User: A proline wedged among aspartates marks this site on a bacterial target, Large polyvalent protein associated domain-containing protein. How does an antibody Fv meet it?

Target: MRLNVNPLESVGDVKFGMTREEVRSIFGDAEEFKKDPDDDITTDDFGFCHVFYDEDDRCEAVEIFDAEVFIDGKQVYPIDMEKVIELLPDLEEDDIGPISYERSIGIYAPDDEMESILFGRDGYYD

Starting design: VH: QVQLVQSGAEVKKPGASVKVSCKAFGYTSTDRTQHWVRQAPGQGLEWVGWINLDSGKTNYAQKFQGRVTMTRDTSISTAYMELSRLRSDDTAVYYCARLHKKIIPFIIWGQGTMVTVSS VL: DIQMTQSPSSVSASVGDRVTIACRASESILPSLNWYQQRPGKAPQLLIYAAKYLQSGVPSRFSGSGSGTDFTLTINSLQPEDFATYYCQQTWDKTWTFGGGTKLEIK

Here is the predicted structure of the unmutated complex.
């Protein structure tokens, strides 16, 4: 599966700010769960990704596990950590993976291997 | 390499108080709830309560309401649990646990602090 | 308050066996249920969060299922390191309630 991402704007055909029902109409059936146990807002599991919603039930982030992800025609996931750091120079180191605060991109790599990549709305990591 | 390190074992008499510390290393987010859980010898896990490390707001299990106080000192990345009017059935290992929610949420546990209450 | 009932309280099994442990919540918790492994003298270790998601580094022989009130942990092809005590934990209402535990013993 291939996904084109426009940072801060869209993941494939899903745009940040879409309602939960609009996201489900695009990505298909979801299993609902609380991924953040401190939050009352549930997450949708579409298998290849998890979708996070804000307090107005609108898409604010997408975490991708099982897809090839492209920004401006260049693959950013899954690839070697050295390559993604080179491709995304605004990534800053954090304890379980690098984060771009400017573009709201998070990489989960607790053992220096990419396990997922997250794309969020403007300000998601603020 | 996020880690929670707790203070050492304590031996107390009935009626005393104990204050257990939990120091965080490698944390970069301040928006975290820290839980405390205890385990009496040979028994299961029992939730004591939580503290919000940003606001200082607390929520205690009913069993401990009035005897437990949770605090934090953000300048040294340390949280505390104080249990007063100790009884012999307060003998347990006390764990701190935190959520880490930068990229994904997950739970990190301290190594535990044995508190022994004996006359 | 949400109460968690875990069964069985203990189980004896051999290396290579398949084991299933059950946990029931007193009310619907959606899949806000975690599973822990605890070895003697150690802190609990998270195995599964939100009923079915494996924590990083957990072997694929562990699996979880369930939603609402009824949940299971399954261990396929037991290994020697799997003999430990297992706890479920609800996190739905932002408090933590643990099941009573299941001690998994060799033989």
């Amino acid at each position: 599966m291939r996904l084109n991402v426009n940072p801060l704007e869209s993941v494939g055909d899903v745009k940040f700010g879409m309602t939960r029902e609009e996201v489900r109409s695009i990505f298909g059936d979801a299993e609902e769960f609380k991924k953040d146990p401190d939050d009352d807002i549930t997450t949708d599991d579409f298998g290849f990704c998890h979708v996070f919603y804000d307090e107005d039930d609108r898409c604010e982030a997408v975490e991708i596990f099982d897809a090839e992800v492209f920004i401006d025609g260049k693959q950013v996931y899954p690839i070697d950590m050295e390559k993604v750091i080179e491709l995304l120079p605004d990534l800053e180191e954090d304890d379980i993976g690098p984060i771009s605060y400017e573009r709201s991109i998070g990489i989960y790599a607790p053992d220096d291997e990419m396990e997922s990549i997250l794309f969020g709305r403007d300000g998601y990591y603020d | 390499q996020v880690q929670l390190v707790q203070s050492g074992a304590e031996v107390k008499k009935p009626g005393a108080s104990v204050k257990v510390s939990c120091k965080a290393f490698g944390y970069t987010s301040t928006d975290r709830t820290q839980h405390w859980v205890r385990q009496a010898p040979g028994q299961g896990l029992e939730w004591v309560g939580w503290i919000n490390l940003d606001s200082g707001k607390t929520n205690y299990a009913q069993k401990f309401q009035g005897r437990v106080t949770m605090t934090r000192d953000t300048s040294i990345s340390t949280a505390y649990m104080e249990l007063s009017r100790l009884r012999s059935d307060d003998t347990a290992v006390y764990y701190c646990a935190r959520l880490h929610k930068k990229i994904i949420p997950f739970i990190i546990w301290g190594q535990g602090t044995m508190v022994t209450v004996s006359s | 308050d949400i109460q968690m009932t875990q069964s069985p309280s203990s189980v004896s099994a051999s290396v290579g066996d398949r084991v299933t442990i059950a946990c029931r919540a007193s009310e619907s918790i959606l899949p806000s249920l975690n599973w822990y492994q605890q070895r003697p003298g150690k802190a609990p270790q998270l195995l599964i969060y939100a009923a079915k998601y494996l924590q990083s580094g957990v072997p694929s022989r562990f699996s979880g299922s369930g939603s609402g009130t009824d949940f299971t942990l399954t261990i396929n092809s037991l290994q020697p390191e799997d003999f430990a005590t297992y706890y479920c934990q609800q996190t739905w209402d932002k408090t933590w309630t643990f099941g009573g535990g299941t001690k998994l013993e060799i033989k």

Advisor: The structures here are models, so every effect on binding is a prediction too. That proline, target P37, lies against heavy L99 and light T91. The third heavy-chain loop, CDR-H3, also reaches target I96 and Y108, while the light chain covers target F33. Binder residues always carry the label heavy or light, and numbering is sequential along each chain.

User: The first step is heavy I104N, in CDR-H3, where the isoleucine rests on target Y108. What happens?

Advisor: The substitution is predicted to weaken binding. No reliable pose emerges, so contacts cannot explain why. The start remains the working design, the one each step is compared with.

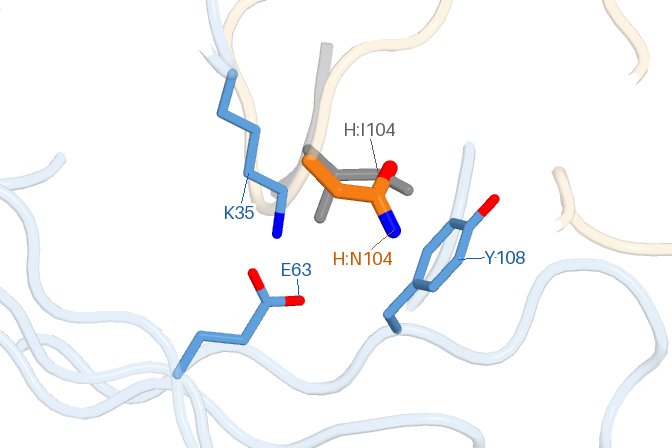
Heavy I104N near target K35, E63 and Y108, with the old side chain gray, the new one orange and target residues blue. In every panel, a dashed line is a polar contact in that particular model; the text goes by what most predictions agree on, which may be fewer bonds.

User: Light A50, in CDR-L2, sits against target F33. What about light A50Q?

Advisor: This is a far poorer predicted binder. There is no dependable pose to inspect, though glutamine may be too long and polar for the place where a methyl group meets the ring.

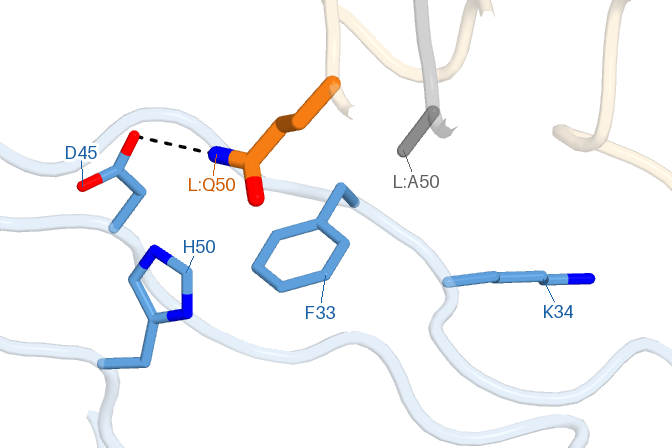
Light A50Q with target F33, K34, D45 and H50.

User: Next, heavy R32Y in CDR-H1 comes with light W96S in CDR-L3. Neither original residue keeps a steady contact with the target. How does the pair fare?

Advisor: It outperforms the start by a wide margin in silico and becomes the working design. The pose shifts: heavy Y32 lies against target D95 and hydrogen-bonds to it, and light S96 meets target P37. Heavy Y27 also reaches target D95 and heavy T33 bonds to target D36, while heavy K102 gives up its salt bridge to target D94. The new hydrogen bonds and the removal of a bulky tryptophan may both help, but neither substitution can be credited alone.

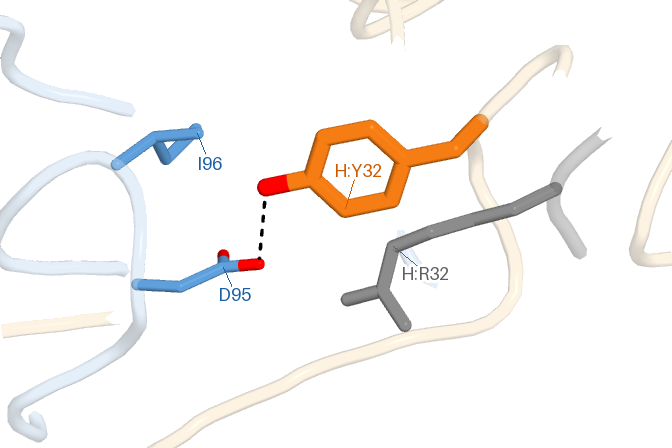
Heavy R32Y with target D95 and I96.

User: Heavy K102, in CDR-H3, now lies along target Y124 and Y125, hydrogen-bonding to the former's backbone. What does heavy K102F do?

Advisor: It is expected to hurt badly. Phenylalanine still touches both tyrosines but cannot donate the hydrogen bond, and neighboring heavy K101 loses its salt bridge to target D36. Lysine's charged tip probably provides an anchor that packing cannot replace.

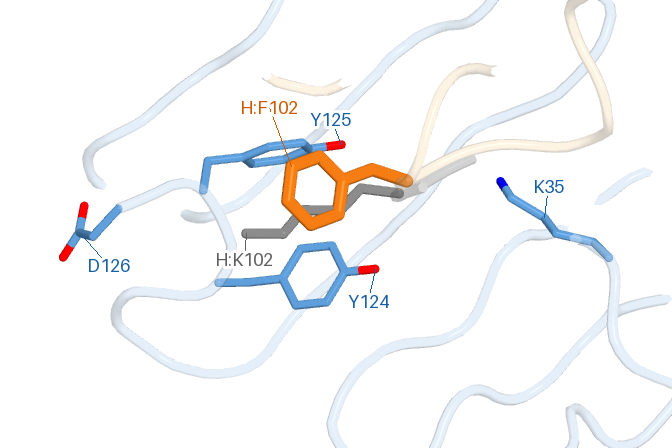
Heavy K102F with target K35, Y124, Y125 and D126.

User: In the same loop, heavy K101 forms salt bridges with target D36, D38 and D39, and its backbone bonds to target K35. And heavy K101Y?

Advisor: The variant underperforms in silico. Tyrosine only grazes target K35, D36 and D39, and heavy H100 loses a backbone bond to target K35. A neutral ring seems a poor match for clustered negative charges.

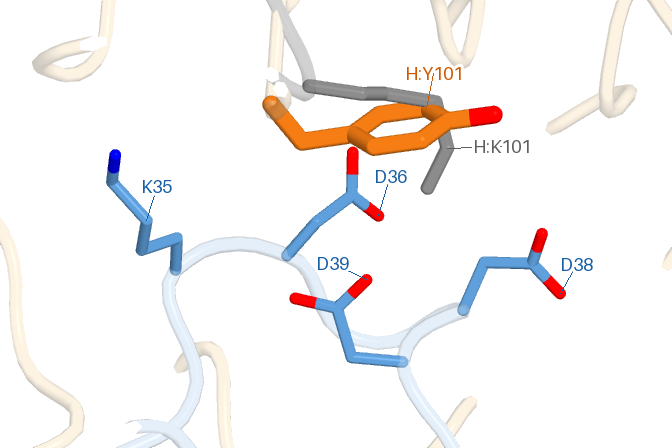
Heavy K101Y with target K35, D36, D38 and D39.

User: What if that salt-bridging lysine becomes isoleucine, heavy K101I?

Advisor: This too is predicted to weaken binding. The backbone bond to target K35 survives while the salt bridges vanish, which points to the missing charge as the cost.

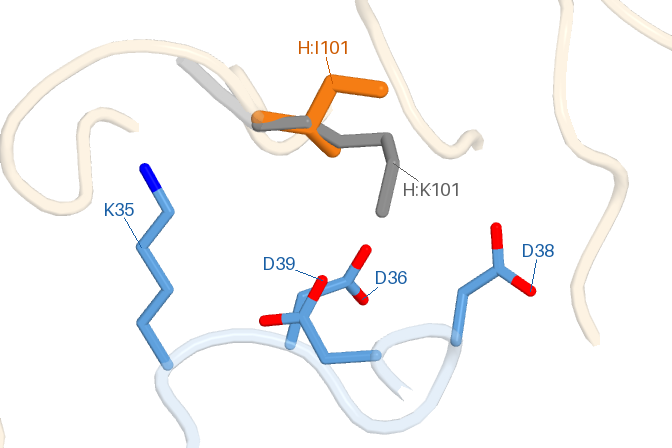
Heavy K101I beside target K35, D36, D38 and D39.

User: Heavy K101L replaces the same lysine, together with light S32Q in CDR-L1. The serine touches target K34 and hydrogen-bonds to its backbone. What follows?

Advisor: The result is a much poorer predicted binder, with no trustworthy pose. Losing the charge plausibly contributes, but the glutamine's share cannot be separated out.

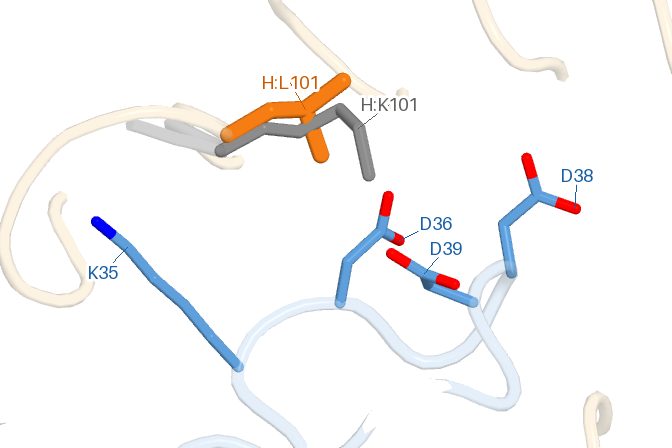
Heavy K101L near target K35, D36, D38 and D39.

User: Now take heavy I104G with light S96Y. The isoleucine contacts target E63, F65 and Y108, with a backbone bond to that glutamate, and the serine rests on target P37.

Advisor: Together they are expected to hurt severely. Glycine keeps the backbone bond and tyrosine still meets the proline, but heavy T33 loses hydrogen bonds to target D36 and D38. The large ring may displace the acidic loop, although this step cannot assign blame.

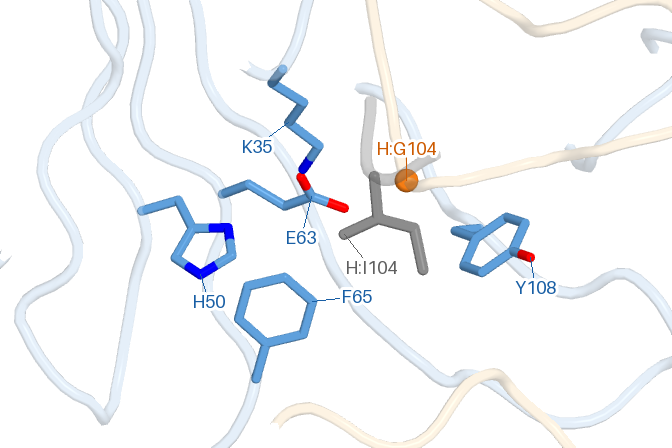
Heavy I104G with target K35, H50, E63, F65 and Y108.

User: Heavy Y32 touches target D95 and hydrogen-bonds to it. How does heavy Y32F compare?

Advisor: It underperforms the working design in silico. Phenylalanine holds no lasting contact with the target, suggesting that the hydroxyl is what ties this ring to the aspartate.

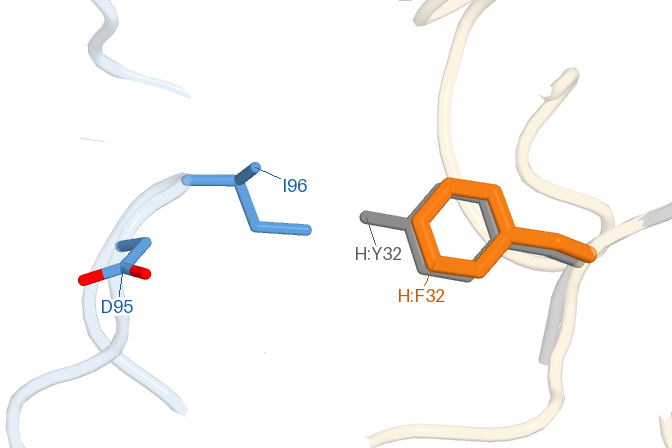
Heavy Y32F with target D95 and I96.

User: Light Y49, a framework residue, only brushes target H50 and F65. What is the effect of light Y49V?

Advisor: It is predicted to weaken binding sharply. Valine makes no steady target contact, but so small a loss hardly explains the drop. Perhaps the tyrosine supports the neighboring binding loops.

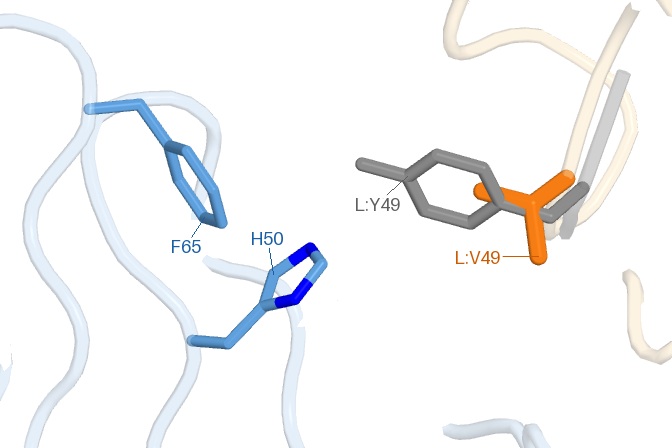
Light Y49V with target H50 and F65.

User: What about heavy I104G alone, removing the side chain that lies against target E63, F65 and Y108?

Advisor: That gives a better predicted binder, which becomes the working design. The glycine backbone bonds to target K35 as well as E63. Heavy I103 gains packing against target G106 and I107, though it and heavy K101 lose backbone bonds to target K35. Glycine may let the loop settle in a way that isoleucine and asparagine do not, although the asparagine result comes from the starting design. This also implicates light S96Y in the earlier pair's decline.

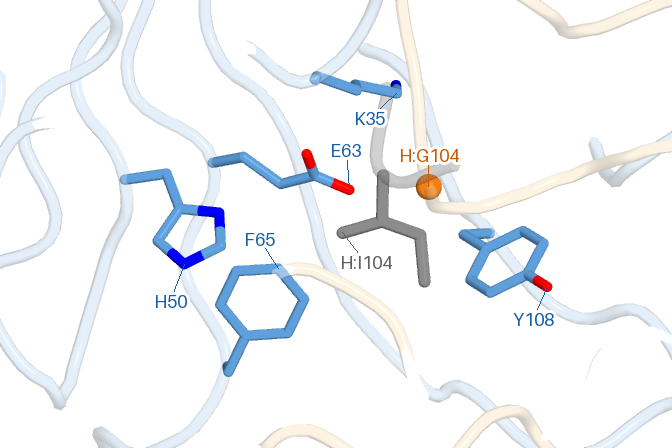
Heavy I104G near target K35, H50, E63, F65 and Y108.

User: Next door, heavy P105 leans on target Y108. What comes of heavy P105F?

Advisor: It is predicted to strengthen binding and is carried forward. The phenylalanine lies against target K35, its backbone hydrogen-bonds to target Y108, and heavy F106 reaches target P110. Replacing proline frees a backbone amide and loosens the chain, which may permit the new bond, while the ring can cover the lysine's hydrocarbon stem.

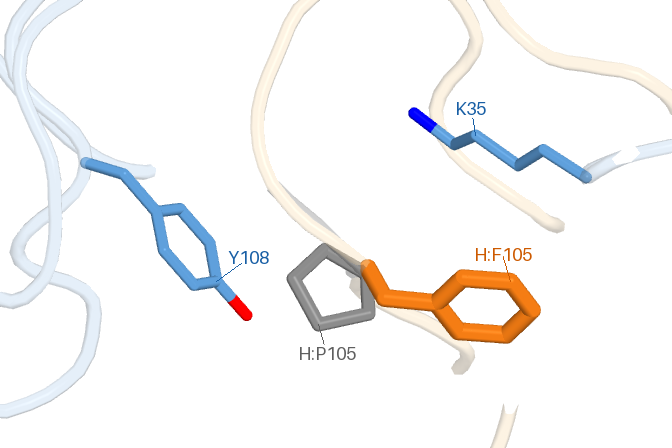
Heavy P105F with target K35 and Y108.

User: Light S32 still hydrogen-bonds to the backbone of target K34. And light S32I?

Advisor: In silico it underperforms by a long way. Isoleucine touches target F33 and K34 but has no hydroxyl for that bond. Light T91 also loses its bond to the same backbone, and light P31 leaves target E32 and F33. A small polar residue seems to fit best, consistent with the earlier pair containing glutamine here.

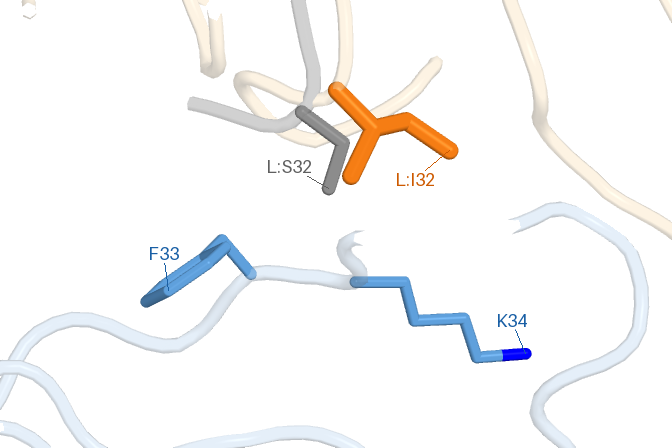
Light S32I with target F33 and K34.

User: Heavy L99, in CDR-H3, nestles against target K35 and D36. How does heavy L99E fare?

Advisor: It is expected to hurt. The glutamate sits close to target D36, and heavy K101 loses its salt bridge to target D39. Repulsion between like charges is the likely cause.

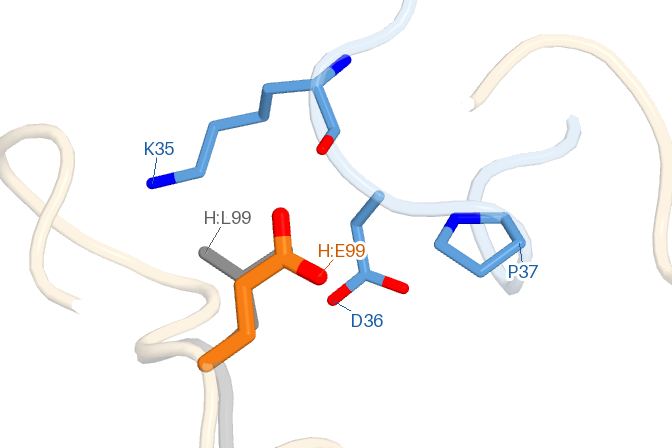
Heavy L99E with target K35, D36 and P37.

User: Heavy T33, in CDR-H1, contacts target D36 and hydrogen-bonds to it. What does heavy T33K bring?

Advisor: It makes a far poorer predicted binder, even though the lysine forms salt bridges with target D36, D38 and D39. Heavy N52 and heavy K57 lose their hold on target D38, and heavy H35 leaves target P37. Heavy K101 already pairs with those aspartates, so another long cation may disrupt more than it adds.

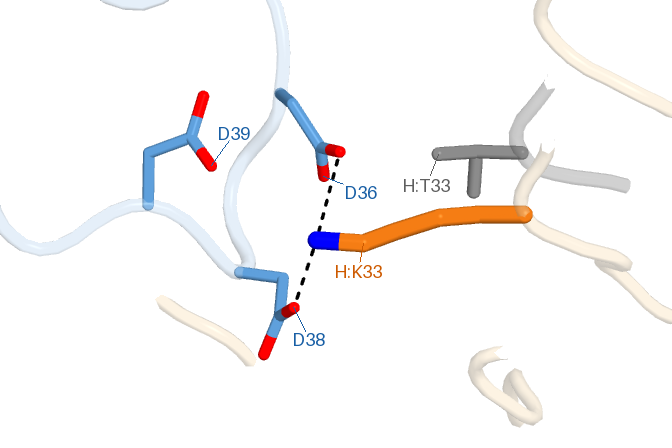
Heavy T33K with target D36, D38 and D39.

User: Consider heavy N52K in CDR-H2 with heavy I103W in CDR-H3. The asparagine hydrogen-bonds to target D38, and the isoleucine sits among target I96, G106, I107, Y108 and L118.

Advisor: The pair is predicted to weaken binding. The lysine forms a salt bridge with target D39, but heavy K57 and light K94 lose their links to target D38. Tryptophan spreads onto target G97, P98, I99 and Y125 while losing target L118. Either a disturbed polar network or a poorer hydrophobic fit could be responsible.

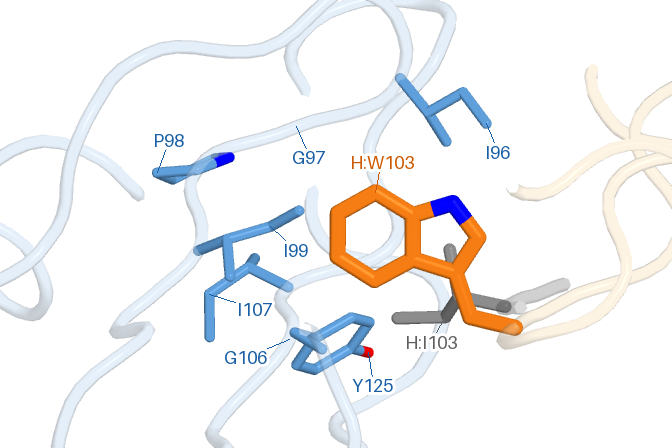
Heavy I103W with target I96, G97, P98, I99, G106, I107 and Y125.

User: Which design ranks highest overall?

Advisor: The one carrying heavy R32Y, heavy I104G, heavy P105F and light W96S. It is a far better predicted binder than the start, with a confidently modeled interface.

Its sequence: VH: QVQLVQSGAEVKKPGASVKVSCKAFGYTSTDYTQHWVRQAPGQGLEWVGWINLDSGKTNYAQKFQGRVTMTRDTSISTAYMELSRLRSDDTAVYYCARLHKKIGFFIIWGQGTMVTVSS VL: DIQMTQSPSSVSASVGDRVTIACRASESILPSLNWYQQRPGKAPQLLIYAAKYLQSGVPSRFSGSGSGTDFTLTINSLQPEDFATYYCQQTWDKTSTFGGGTKLEIK

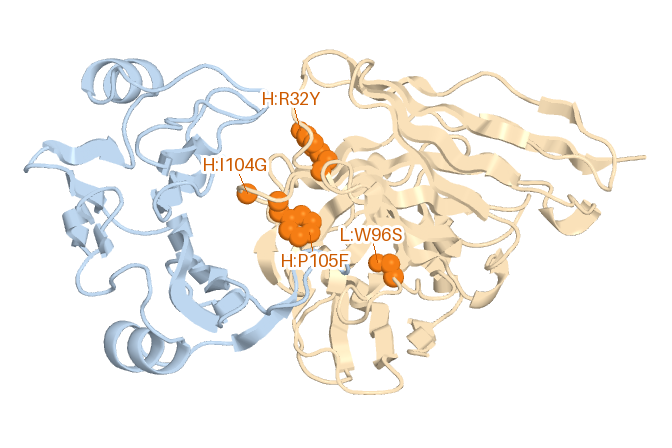
The whole final complex, with the target pale blue, the binder pale orange and side chains that differ from the start as orange spheres.

User: What does this target want from a binder?

Advisor: At the target's acidic loop, the predictions favor a well-placed positive charge, heavy K101, supported by heavy K57 and the short hydrogen-bonding side chains of heavy T33 and heavy N52. Target D95 suits a tyrosine hydroxyl at heavy 32.

Along CDR-H3, they favor lysine at heavy 102 to bond with the target backbone, glycine at heavy 104 and phenylalanine at heavy 105, with heavy I103 retained on the hydrophobic patch around target I96 and Y108. On the light chain, they favor small residues at 32, 50 and probably 96, and tyrosine at 49 despite its minimal contact.

They argue against neutralizing heavy K101, placing an acid at heavy 99, or enlarging the small residues facing target F33 and K34. Even new salt bridges, as with lysine at heavy 33, can accompany weaker predicted binding when existing contacts give way.